# An antibody Fv against the RelE toxin: reading the interface one design at a time

The last residue of this target chain, a glycine, sat inside the binding site, where its bare backbone could pair with an antibody loop. Around it lay a greasy patch and a helix studded with charged and polar groups. The target was RelE, the toxin half of a bacterial toxin-antitoxin pair, and the binder was an antibody Fv. All structures and binding outcomes here are model predictions, not laboratory findings.

Target, RelE: MQALVPIGTFEAKARKLLGADGFDNMLDHLARAPKSGRIIKGTGGLRKVRIARPGQGKSGGTRVIYYYHNEDKPILLLLIYAKADRENLTDAQRAQLKKHVDAIIDEFG

Starting binder, heavy chain (HC) then light chain (LC): VH: EVKLDETGGGLVQPGRPMKLSCVASGFDWEATFFNWVRQSPEKGLEWVAQIFKILDEVETYYSDSVKGRFTISRDDSKSSVYLQMNNLRVEDMGIYYCTGKYPKYEYWGQGTSVTVSS VL: DVVMTQTPLSLPVSLGDQASISCRSSQSVVGFFGTTALRWYLQKPGQSPKVLIYKASNRASGVPDRFSGSGSGTDFTLKISRVEAEDLGVYFCSQGLNGRTTFGGGTKLEIK

Predicted complex (target, then binder):
Amino acid sequence: MQALVPIGTFEAKARKLLGADGFDNMLDHLARAPKSGRIIKGTGGLRKVRIARPGQGKSGGTRVIYYYHNEDKPILLLLIYAKADRENLTDAQRAQLKKHVDAIIDEFG
Amino acid sequence: EVKLDETGGGLVQPGRPMKLSCVASGFDWEATFFNWVRQSPEKGLEWVAQIFKILDEVETYYSDSVKGRFTISRDDSKSSVYLQMNNLRVEDMGIYYCTGKYPKYEYWGQGTSVTVSS
Amino acid sequence: DVVMTQTPLSLPVSLGDQASISCRSSQSVVGFFGTTALRWYLQKPGQSPKVLIYKASNRASGVPDRFSGSGSGTDFTLKISRVEAEDLGVYFCSQGLNGRTTFGGGTKLEIK
């Protein structure tokens, strides 16, 4: 099974937003369907997937940004946020995110 | 030119706080991993804390020996990294270095000395 | 935590000699993406450490080619092909797997 590696405070934020059961369900979903998230242009292969929160409407959903390289490497779990807390990433933010993730892969790697 | 300049060390009594500062220049500030590493004769080199970013989210890591007592932080407008050290112990004594890591490089400051003595 | 063990603790040499310093880790320091998270440093008297080798075998910028690193898994070696006076000091290895750095105890390179 492919390992999932939370980076930084991802796990704490994810548990807060999703609850313990929701967090486990998110991990299971990504382990089974790692390519289900949409590729974010200009980030070198980062993906974004929508994860619903129990009892929340569409505006209460979350987004998970993660890195999937292939079946032989771990999935890096990078960011989770409520949809209401962030607008779509700009070109500059995508370039910045790519740079940060390249550094994380090199440092953790 | 890459430069790291630590300040704030000195003599402090056990149980008291101290704050260290590190001014960084010549780095890719946004993508650099900044660390504090300390050195003592008894324990050698010990990593203390790390700070980095994912987009606009600030992330921090701590060694078990300082977790709950020390706080690493950054001020992007001043290109500065800080280490707030609370409840200092004699075993925290040593030279504290600020380091900057980015792919293919790692730079160390000159260090600032922390003496914990009653 | 990953324990880094260096040998020898002290290495007396004559100028021009070859020197060899060993670093052993308590577990593999190869990350999930195949990167060997091992670095070598030199600390000269009164100075902070400076990186010599990163990723086990890559020389940092400005490091002379008489320095070379090798090894894999848990056993690593730093070699100096012809020791010069400027090479004297304490050598450290470190591992940085998953962002949690640990250091070896140091090897003092000194003149006989």

Numbers simply count along each chain. At the start, HC Phe52, Ile54 and Leu55 covered the greasy patch, which included target Ile7, Leu78, Leu79, Leu97 and Ile104. LC Phe33 packed around target Tyr67, Pro74 and Leu76, while its backbone paired with target Gly109. Salt bridges ringed the edge. Each design below was built on the best one so far, which I call the parent.

## 1. HC p.Glu30Ser and HC p.Leu55Gln

The predicted affinity of the HC p.Glu30Ser, p.Leu55Gln variant for the target decreased sharply. In the parent, Glu30 (CDR-H1) hydrogen-bonded to target Gln96, and Leu55 (CDR-H2) packed on target Leu79, Gln93 and Leu97. With both mutations, the model found no placement it could trust, so there were no new contacts to read. A polar Gln probably suited the greasy part of that surface less well than Leu, but the pair was not separated. The parent stayed as it was.

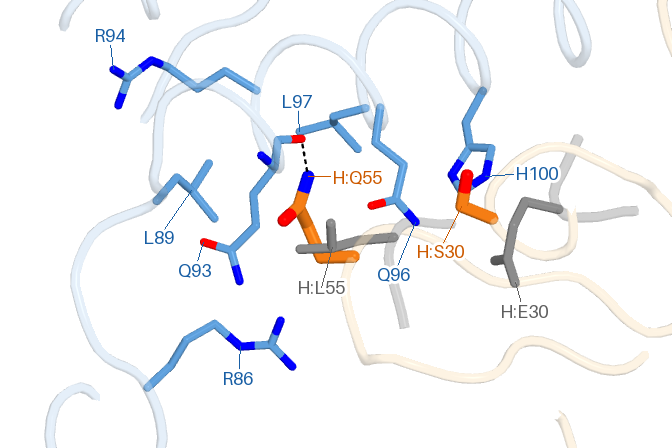
Close-up of HC p.Leu55Gln and p.Glu30Ser, with the old side chains gray, the new ones orange and target residues, including Gln93, Gln96, Leu97 and His100, blue. Each close-up shows one of several predicted models, with close polar atoms joined by dashes; a bond that most other predictions lack is treated as absent in the text.

## 2. HC p.Ala31Pro, HC p.Glu57Asn and LC p.Gly31Lys

Should HC p.Ala31Pro, HC p.Glu57Asn and LC p.Gly31Lys be made together, recognition of the target is predicted to improve greatly. Pro31 (CDR-H1) still packed on target Lys99. Asn57 (CDR-H2) gave up Glu57's salt bridges to target Lys13 and Arg86, but hydrogen-bonded to Lys13 and stayed against Leu79. LC Gly31 (CDR-L1) had hardly met the target; Lys31 packed on Gly109 and hydrogen-bonded to the backbone of Asp106. A positive charge near acidic Asp106 and Glu107 is a plausible help, though the credit belongs to the trio. All three mutations were carried forward.

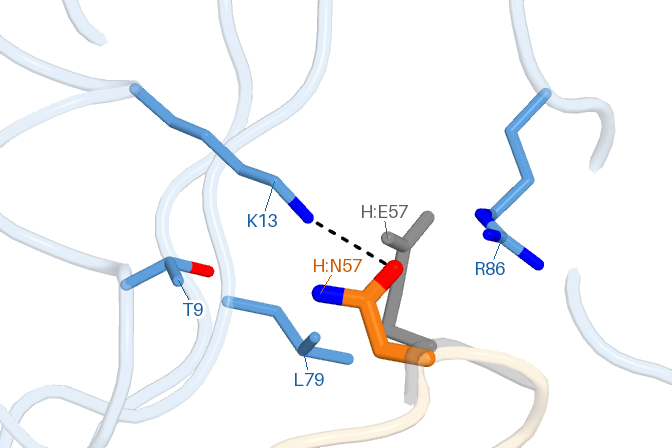
Close-up of HC p.Glu57Asn, with target Thr9, Lys13, Leu79 and Arg86.

## 3. HC p.Phe52Met, HC p.Ile54Leu and HC p.Leu55Asn

The effect of HC p.Phe52Met, p.Ile54Leu and p.Leu55Asn on binding was predicted to be severely detrimental. These CDR-H2 neighbors formed the parent's greasy core: Phe52 on target Ile7, Ile104 and Phe108; Ile54 on Leu78, Leu79 and Ile104; Leu55 on Leu79, Gln93, Gln96 and Leu97. The altered loop gave no trustworthy pose. Asn55 was the one clear switch from greasy to polar, so it is a natural suspect, but three simultaneous mutations prove nothing about any one. The parent was kept.

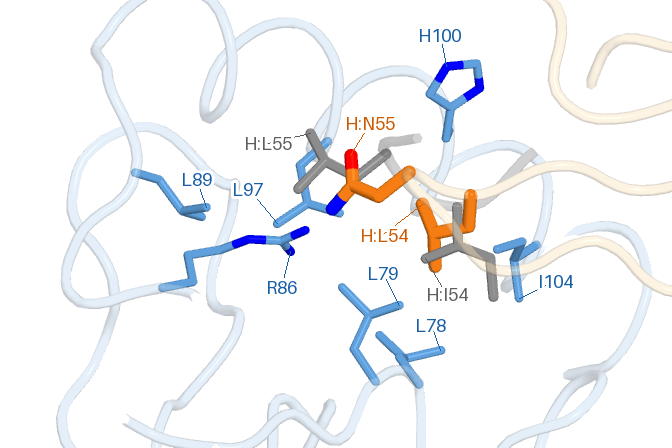
Close-up of HC p.Ile54Leu and p.Leu55Asn, with target residues including Leu78, Leu79, Leu97 and Ile104.

## 4. HC p.Pro31Val, LC p.Phe32Tyr and LC p.Phe33Leu

The way I see it, HC p.Pro31Val with LC p.Phe32Tyr and p.Phe33Leu is a heavy predicted loss for binding. Val31 kept target Lys99 and added His100, so the heavy-chain swap looked harmless on contacts. The light chain rearranged more. Tyr32 moved from target Val5 onto Tyr67, Lys73, Pro74, Leu76 and Gly109, the surface Phe33 had held, while Leu33 packed on His69, Lys73 and Ile105 and lost its backbone pairing with Gly109. Smaller, non-aromatic Leu was probably a poor stand-in for Phe33. None of the three went forward.

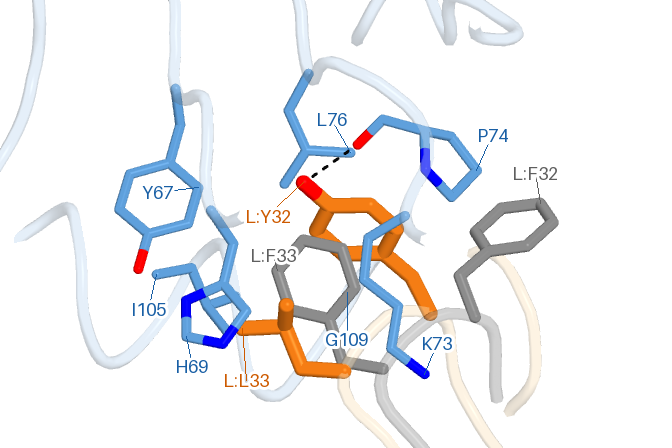
Close-up of LC p.Phe32Tyr and p.Phe33Leu, with target residues including Tyr67, His69, Lys73, Pro74 and Gly109.

## 5. HC p.Pro31Glu, HC p.Tyr102Met and LC p.Phe33Thr

The predicted affinity of the HC p.Pro31Glu, p.Tyr102Met, LC p.Phe33Thr variant decreased sharply. Glu31 packed on target Lys99 and His100, yet HC Asp28 lost its salt bridge with Lys99. Tyr102 (CDR-H3) had packed on Ala103 and hydrogen-bonded to the backbone of Lys99; Met102 held nothing steadily. LC Thr33 kept only a faint touch on Ile105 where Phe33 had filled a broad patch. Small, polar Thr likely left that patch poorly covered, though the other mutations may share the blame. The parent remained in place.

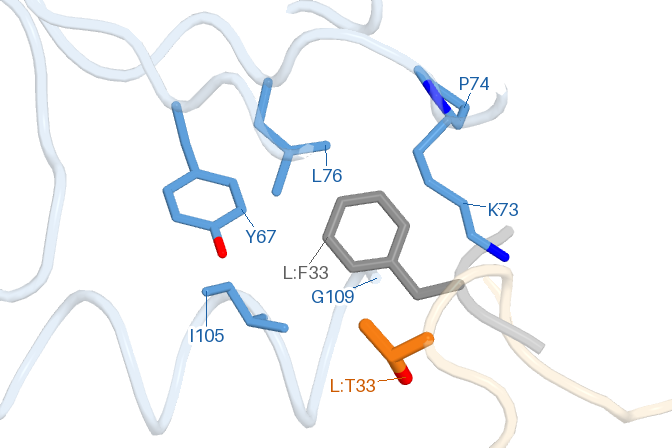
Close-up of LC p.Phe33Thr, with target Tyr67, Lys73, Pro74, Leu76, Ile105 and Gly109.

## 6. HC p.Glu30Ser and HC p.Phe33Ile

Should HC p.Glu30Ser and p.Phe33Ile be made, recognition of the target is predicted to improve. Ser30 kept the hydrogen bonds to target Gln96 and His100 but lost Glu30's packing on them. Ile33 (CDR-H1) packed on Ala103 and Glu107, without Phe33's contacts to Ile104 and Phe108. So the gain came with fewer listed contacts, and they do not explain it. Ser30 had also been in the first failed design, a reminder that a mutation is judged with its partners. Both became part of the parent.

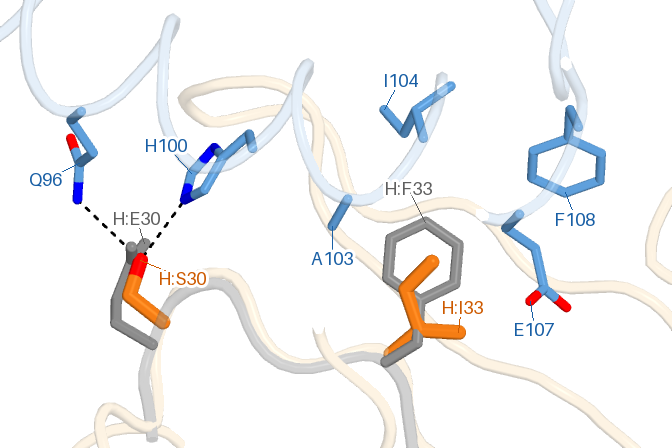
Close-up of HC p.Phe33Ile and p.Glu30Ser, with target residues including Gln96, His100, Ala103 and Glu107.

## 7. HC p.Leu55Thr, LC p.Lys55Tyr and LC p.Asn98Met

The effect of HC p.Leu55Thr with LC p.Lys55Tyr and p.Asn98Met on binding was predicted to be detrimental. HC Thr55 hydrogen-bonded to target Arg86 and kept its backbone bond to His100, but no longer packed on Gln93. LC Tyr55 (CDR-L2) replaced a salt bridge to Asp106 with a hydrogen bond, and Met98 (CDR-L3) gained packing on Val5 and Phe108. One reading is that the lost greasy cover and lost charge pairing outweighed the additions. The parent did not change.

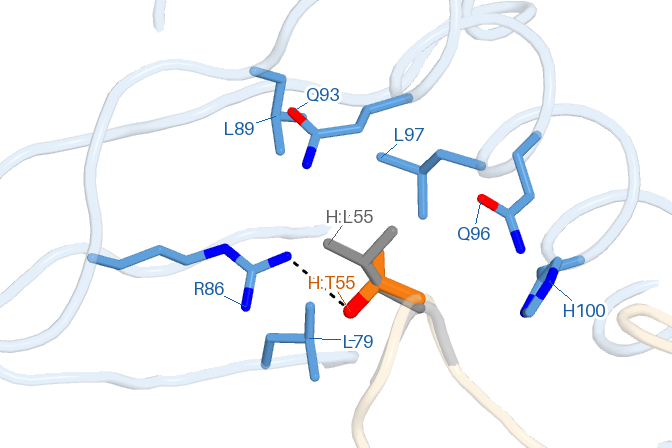
Close-up of HC p.Leu55Thr, with target residues including Arg86, Gln93, Leu97 and His100.

## 8. HC p.Asp28Glu, HC p.Lys104Arg and LC p.Phe32Leu

The way I see it, HC p.Asp28Glu and p.Lys104Arg with LC p.Phe32Leu is a predicted non-event for binding. Glu28 lost Asp28's salt bridge with target Lys99, despite having the same charge. HC position 104 touched nothing steadily before or after. LC Leu32 kept its packing on Val5 and Pro74 and its backbone pairing with Gly109, as one greasy side chain replaced another. LC Lys55 also lost its bridge to Asp106, so these edge salt bridges may matter less than they look. The parent was retained.

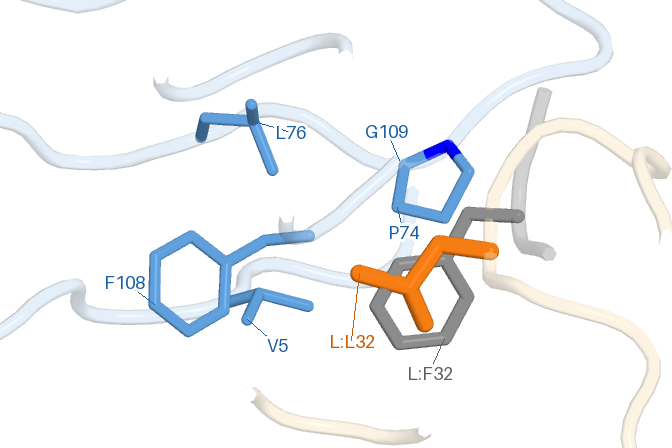
Close-up of LC p.Phe32Leu, with target Val5, Pro74, Leu76, Phe108 and Gly109.

## 9. HC p.Asp28Tyr and HC p.Ser30Phe

The predicted affinity of the HC p.Asp28Tyr, p.Ser30Phe variant decreased sharply. Asp28 had bridged to target Lys99, and Ser30 had hydrogen-bonded to Gln96 and His100. Neither aromatic replacement made a steady contact. HC Trp29 and Thr32 picked up some packing, while Pro31 lost its hold on Lys99 and His100. Two bulky aromatics probably fitted this polar, charged stretch badly. Neither was kept.

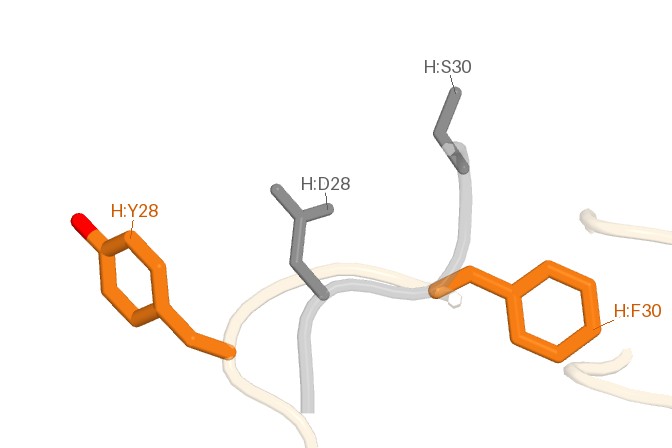
Close-up of HC p.Ser30Phe and p.Asp28Tyr, with the old binder laid onto the new pose and no target residue close enough to be drawn.

## 10. LC p.Lys31Asn and LC p.Lys55Asn

Should LC p.Lys31Asn and p.Lys55Asn be made, recognition of the target is predicted to deteriorate. Lys31 had hydrogen-bonded to the backbone of target Asp106; Asn31 bonded to the backbone of Gly109 instead. Lys55 lost its salt bridge with Asp106, and Asn55 held nothing steadily. Removing two positive charges facing an acidic stretch is a likely reason, though this pair cannot say which Lys mattered more. Both lysines stayed in the parent.

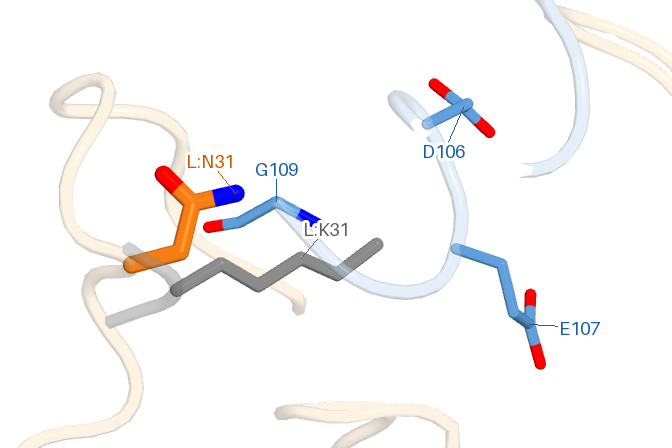
Close-up of LC p.Lys31Asn, with target Asp106, Glu107 and Gly109.

## 11. HC p.Trp29Phe, HC p.Pro103Leu and LC p.Phe32Leu

The effect of HC p.Trp29Phe and p.Pro103Leu with LC p.Phe32Leu on binding was predicted to be favorable. HC position 29 had no steady contact with either side chain. HC Leu103 (CDR-H3) packed on target Asp102 rather than Ala103 and Asp106. LC Leu32 preserved every contact of Phe32, and that swap had already appeared in a neutral design. This hints that the benefit lay with the heavy chain, but the contacts do not settle it. All three mutations joined the parent.

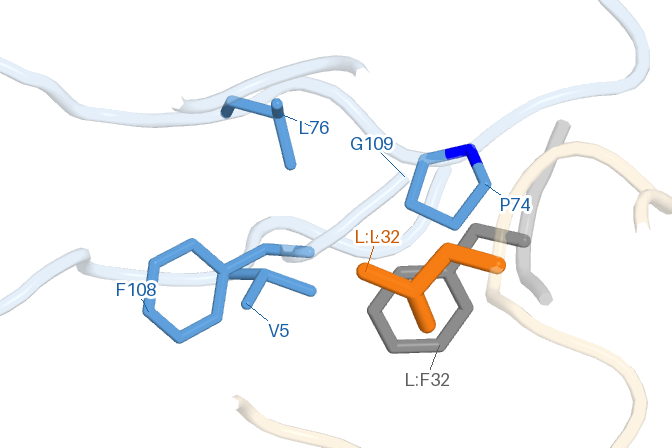
Close-up of LC p.Phe32Leu, with target Val5, Pro74, Leu76, Phe108 and Gly109.

## 12. HC p.Ile54Lys, HC p.Asp56Thr and LC p.Phe33Tyr

The way I see it, HC p.Ile54Lys and p.Asp56Thr with LC p.Phe33Tyr is a heavy predicted loss for binding. Lys54 left target Leu78 and Leu79, keeping Ile104 and adding Ile7. Thr56 swapped a salt bridge with Arg86 for a hydrogen bond to Thr9. LC Tyr33 lost Tyr67 and Leu76, and its backbone paired with Phe108 instead of Gly109. A charged Lys against greasy leucines is the plainest mismatch, but the mutations were not separated. The parent held.

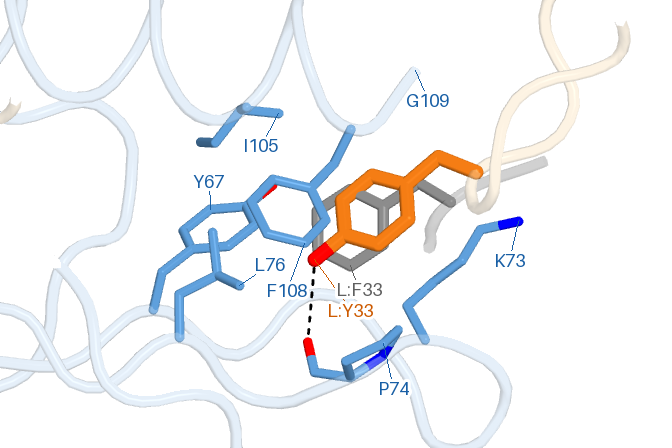
Close-up of LC p.Phe33Tyr, with target residues including Tyr67, Pro74, Leu76, Phe108 and Gly109.

## 13. HC p.Leu55Asp and LC p.Leu32Ser

The predicted affinity of the HC p.Leu55Asp, LC p.Leu32Ser variant decreased. HC Asp55 bridged to target Arg86, but HC Asp56 lost its own bridge there, so one merely replaced the other. The packing on Gln93, Gln96 and Leu97 disappeared. LC Ser32 kept Pro74 but lost Val5 and the backbone pairing with Gly109. Less greasy cover on both chains probably hurt. Neither mutation was adopted.

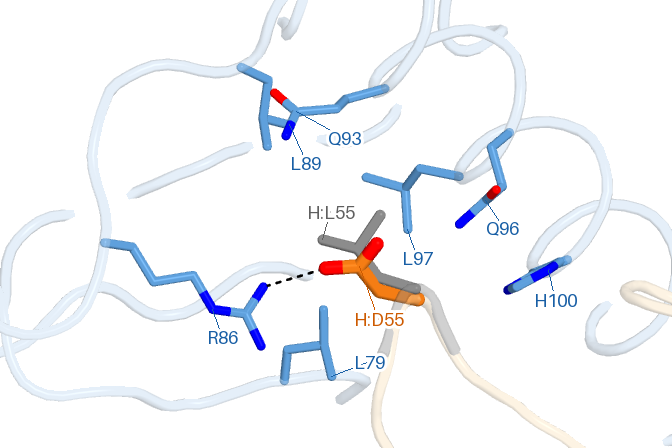
Close-up of HC p.Leu55Asp, with target residues including Arg86, Gln93, Gln96, Leu97 and His100.

## 14. HC p.Ser30Gly and HC p.Ile54Glu

Should HC p.Ser30Gly and p.Ile54Glu be made, recognition of the target is predicted to deteriorate badly. Gly30 has no side chain to replace Ser30's hydrogen bond to target His100. Glu54 still packed on Leu79 and Ile104 but lost Leu78, and neighboring HC Leu55 lost its backbone bond to His100. Placing a negative charge among greasy residues was probably costly. The parent went on unaltered.

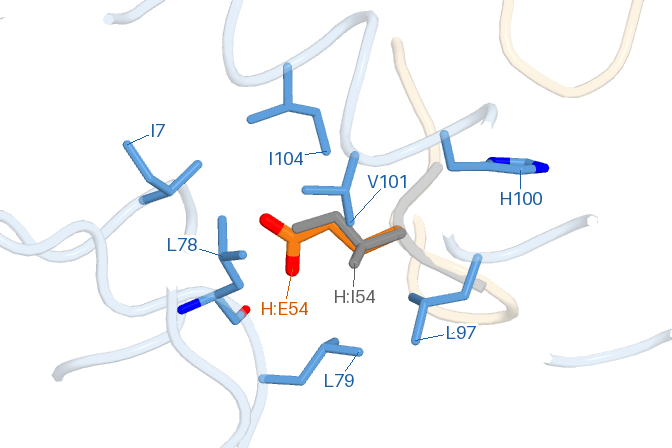
Close-up of HC p.Ile54Glu, with target residues including Ile7, Leu78, Leu79 and Ile104.

## 15. HC p.Ile33Lys and HC p.Leu55Phe

The effect of HC p.Ile33Lys and p.Leu55Phe on binding was predicted to be severely detrimental. On paper both gained something: Lys33 formed a salt bridge with target Glu107, and Phe55 packed on six residues, including Leu78, Leu79 and Ile104. But HC Phe52 lost Ile7 and Ile104, and HC Asn57 lost its hydrogen bond to Lys13. Perhaps bulky Phe55 displaced its neighbors from a surface they already covered. Neither replaced the parent's residue.

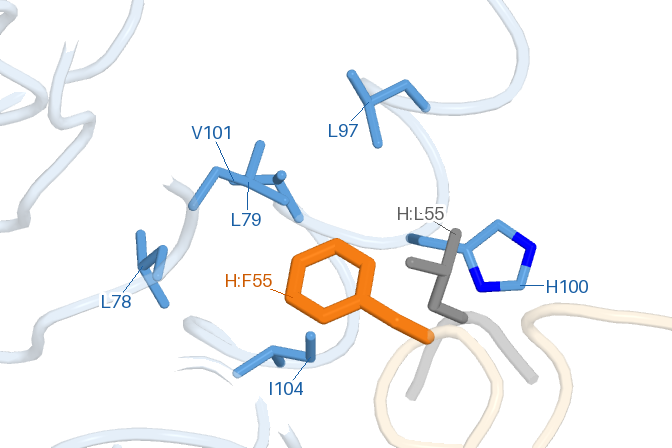
Close-up of HC p.Leu55Phe, with the old binder laid onto the new pose and target residues including Leu78, Leu79, Leu97 and Ile104.

## 16. LC p.Lys31Arg and LC p.Asn98Gly

The way I see it, LC p.Lys31Arg with p.Asn98Gly is a predicted non-event for binding. Arg31 packed on target Gly109, bridged to Glu107 and hydrogen-bonded to its backbone, where Lys31 had used the backbone of Asp106. Position 98 only grazed Phe108 either way. Both versions of residue 31 carried a positive charge, which may be why little changed. The parent kept Lys31 and Asn98.

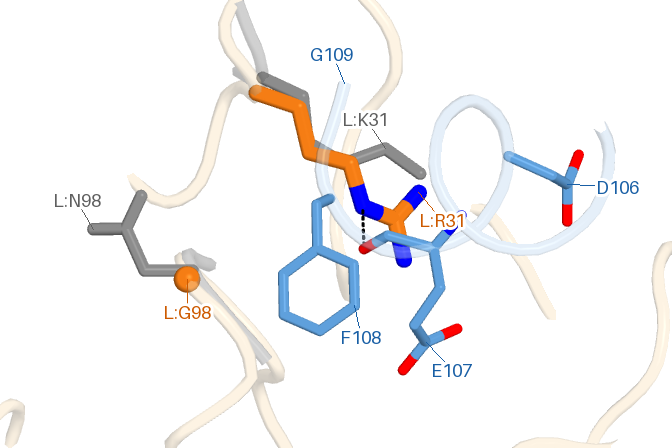
Close-up of LC p.Lys31Arg and p.Asn98Gly, with target Asp106, Glu107, Phe108 and Gly109.

## 17. HC p.Lys53Asn, LC p.Leu32Ser and LC p.Lys55Asn

The predicted affinity of the HC p.Lys53Asn, LC p.Leu32Ser, p.Lys55Asn variant was maintained. HC Asn53 packed on target His100 just as Lys53 had. LC Ser32 lost Val5 and Gly109 packing but kept its backbone pairing with Gly109. LC Asn55 lost the salt bridge with Asp106. These positions seem to sit where the interface tolerates change. With no gain, the parent stood.

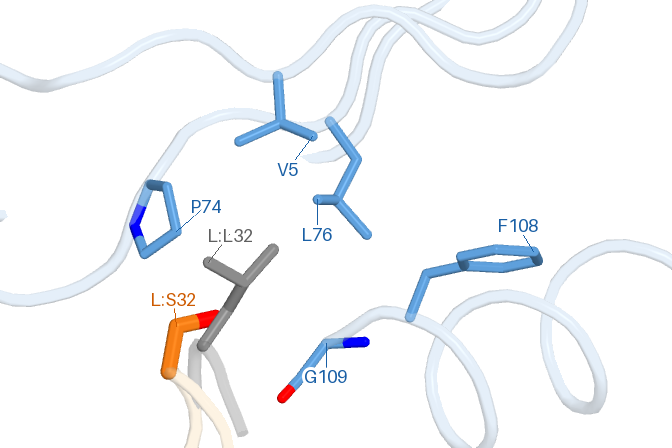
Close-up of LC p.Leu32Ser, with target Val5, Pro74, Leu76, Phe108 and Gly109.

## The best design and what this target wants

The best design was therefore the parent left by design 11, predicted to bind far better than the start. It carried HC p.Trp29Phe, p.Glu30Ser, p.Ala31Pro, p.Phe33Ile, p.Glu57Asn and p.Pro103Leu, plus LC p.Gly31Lys and p.Phe32Leu.

Final binder, heavy chain then light chain: VH: EVKLDETGGGLVQPGRPMKLSCVASGFDFSPTIFNWVRQSPEKGLEWVAQIFKILDNVETYYSDSVKGRFTISRDDSKSSVYLQMNNLRVEDMGIYYCTGKYLKYEYWGQGTSVTVSS VL: DVVMTQTPLSLPVSLGDQASISCRSSQSVVKLFGTTALRWYLQKPGQSPKVLIYKASNRASGVPDRFSGSGSGTDFTLKISRVEAEDLGVYFCSQGLNGRTTFGGGTKLEIK

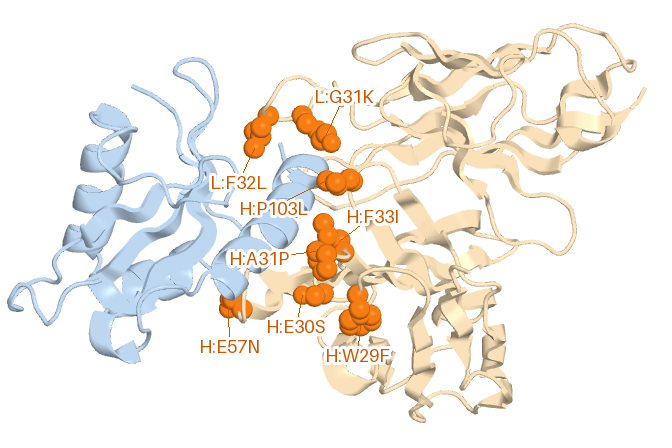
The whole final complex, with the target pale blue, the binder pale orange and the side chains that differ from the start shown as orange spheres.

The predictions favor a greasy CDR-H2 center. Ile at HC 54 and Leu at HC 55 outlasted every replacement tried, whether polar, charged or, in Phe55's case, larger. Each of those came with partners, so the pattern is stronger than any single case. At LC 33 they favor Phe against target Tyr67, Pro74 and Leu76; Leu, Thr and Tyr all appeared in much weaker designs, again in company.

Near target Asp106 and Glu107, a positive charge at LC 31 looks useful: Lys and Arg ranked alike, while Asn31 sat in a weaker design. LC Lys55 seems more dispensable, since Asn55 also appeared in a neutral one. LC 32 accepted Leu readily and Ser once, provided its backbone still paired with Gly109.

Along CDR-H1, the predictions favor small Ser30 and Ile33 as a pair, and warn against aromatics at HC 28 and 30. What to avoid most is charge or polarity in the greasy center. Adding a salt bridge or extra packing did not rescue a design when neighboring contacts fell away.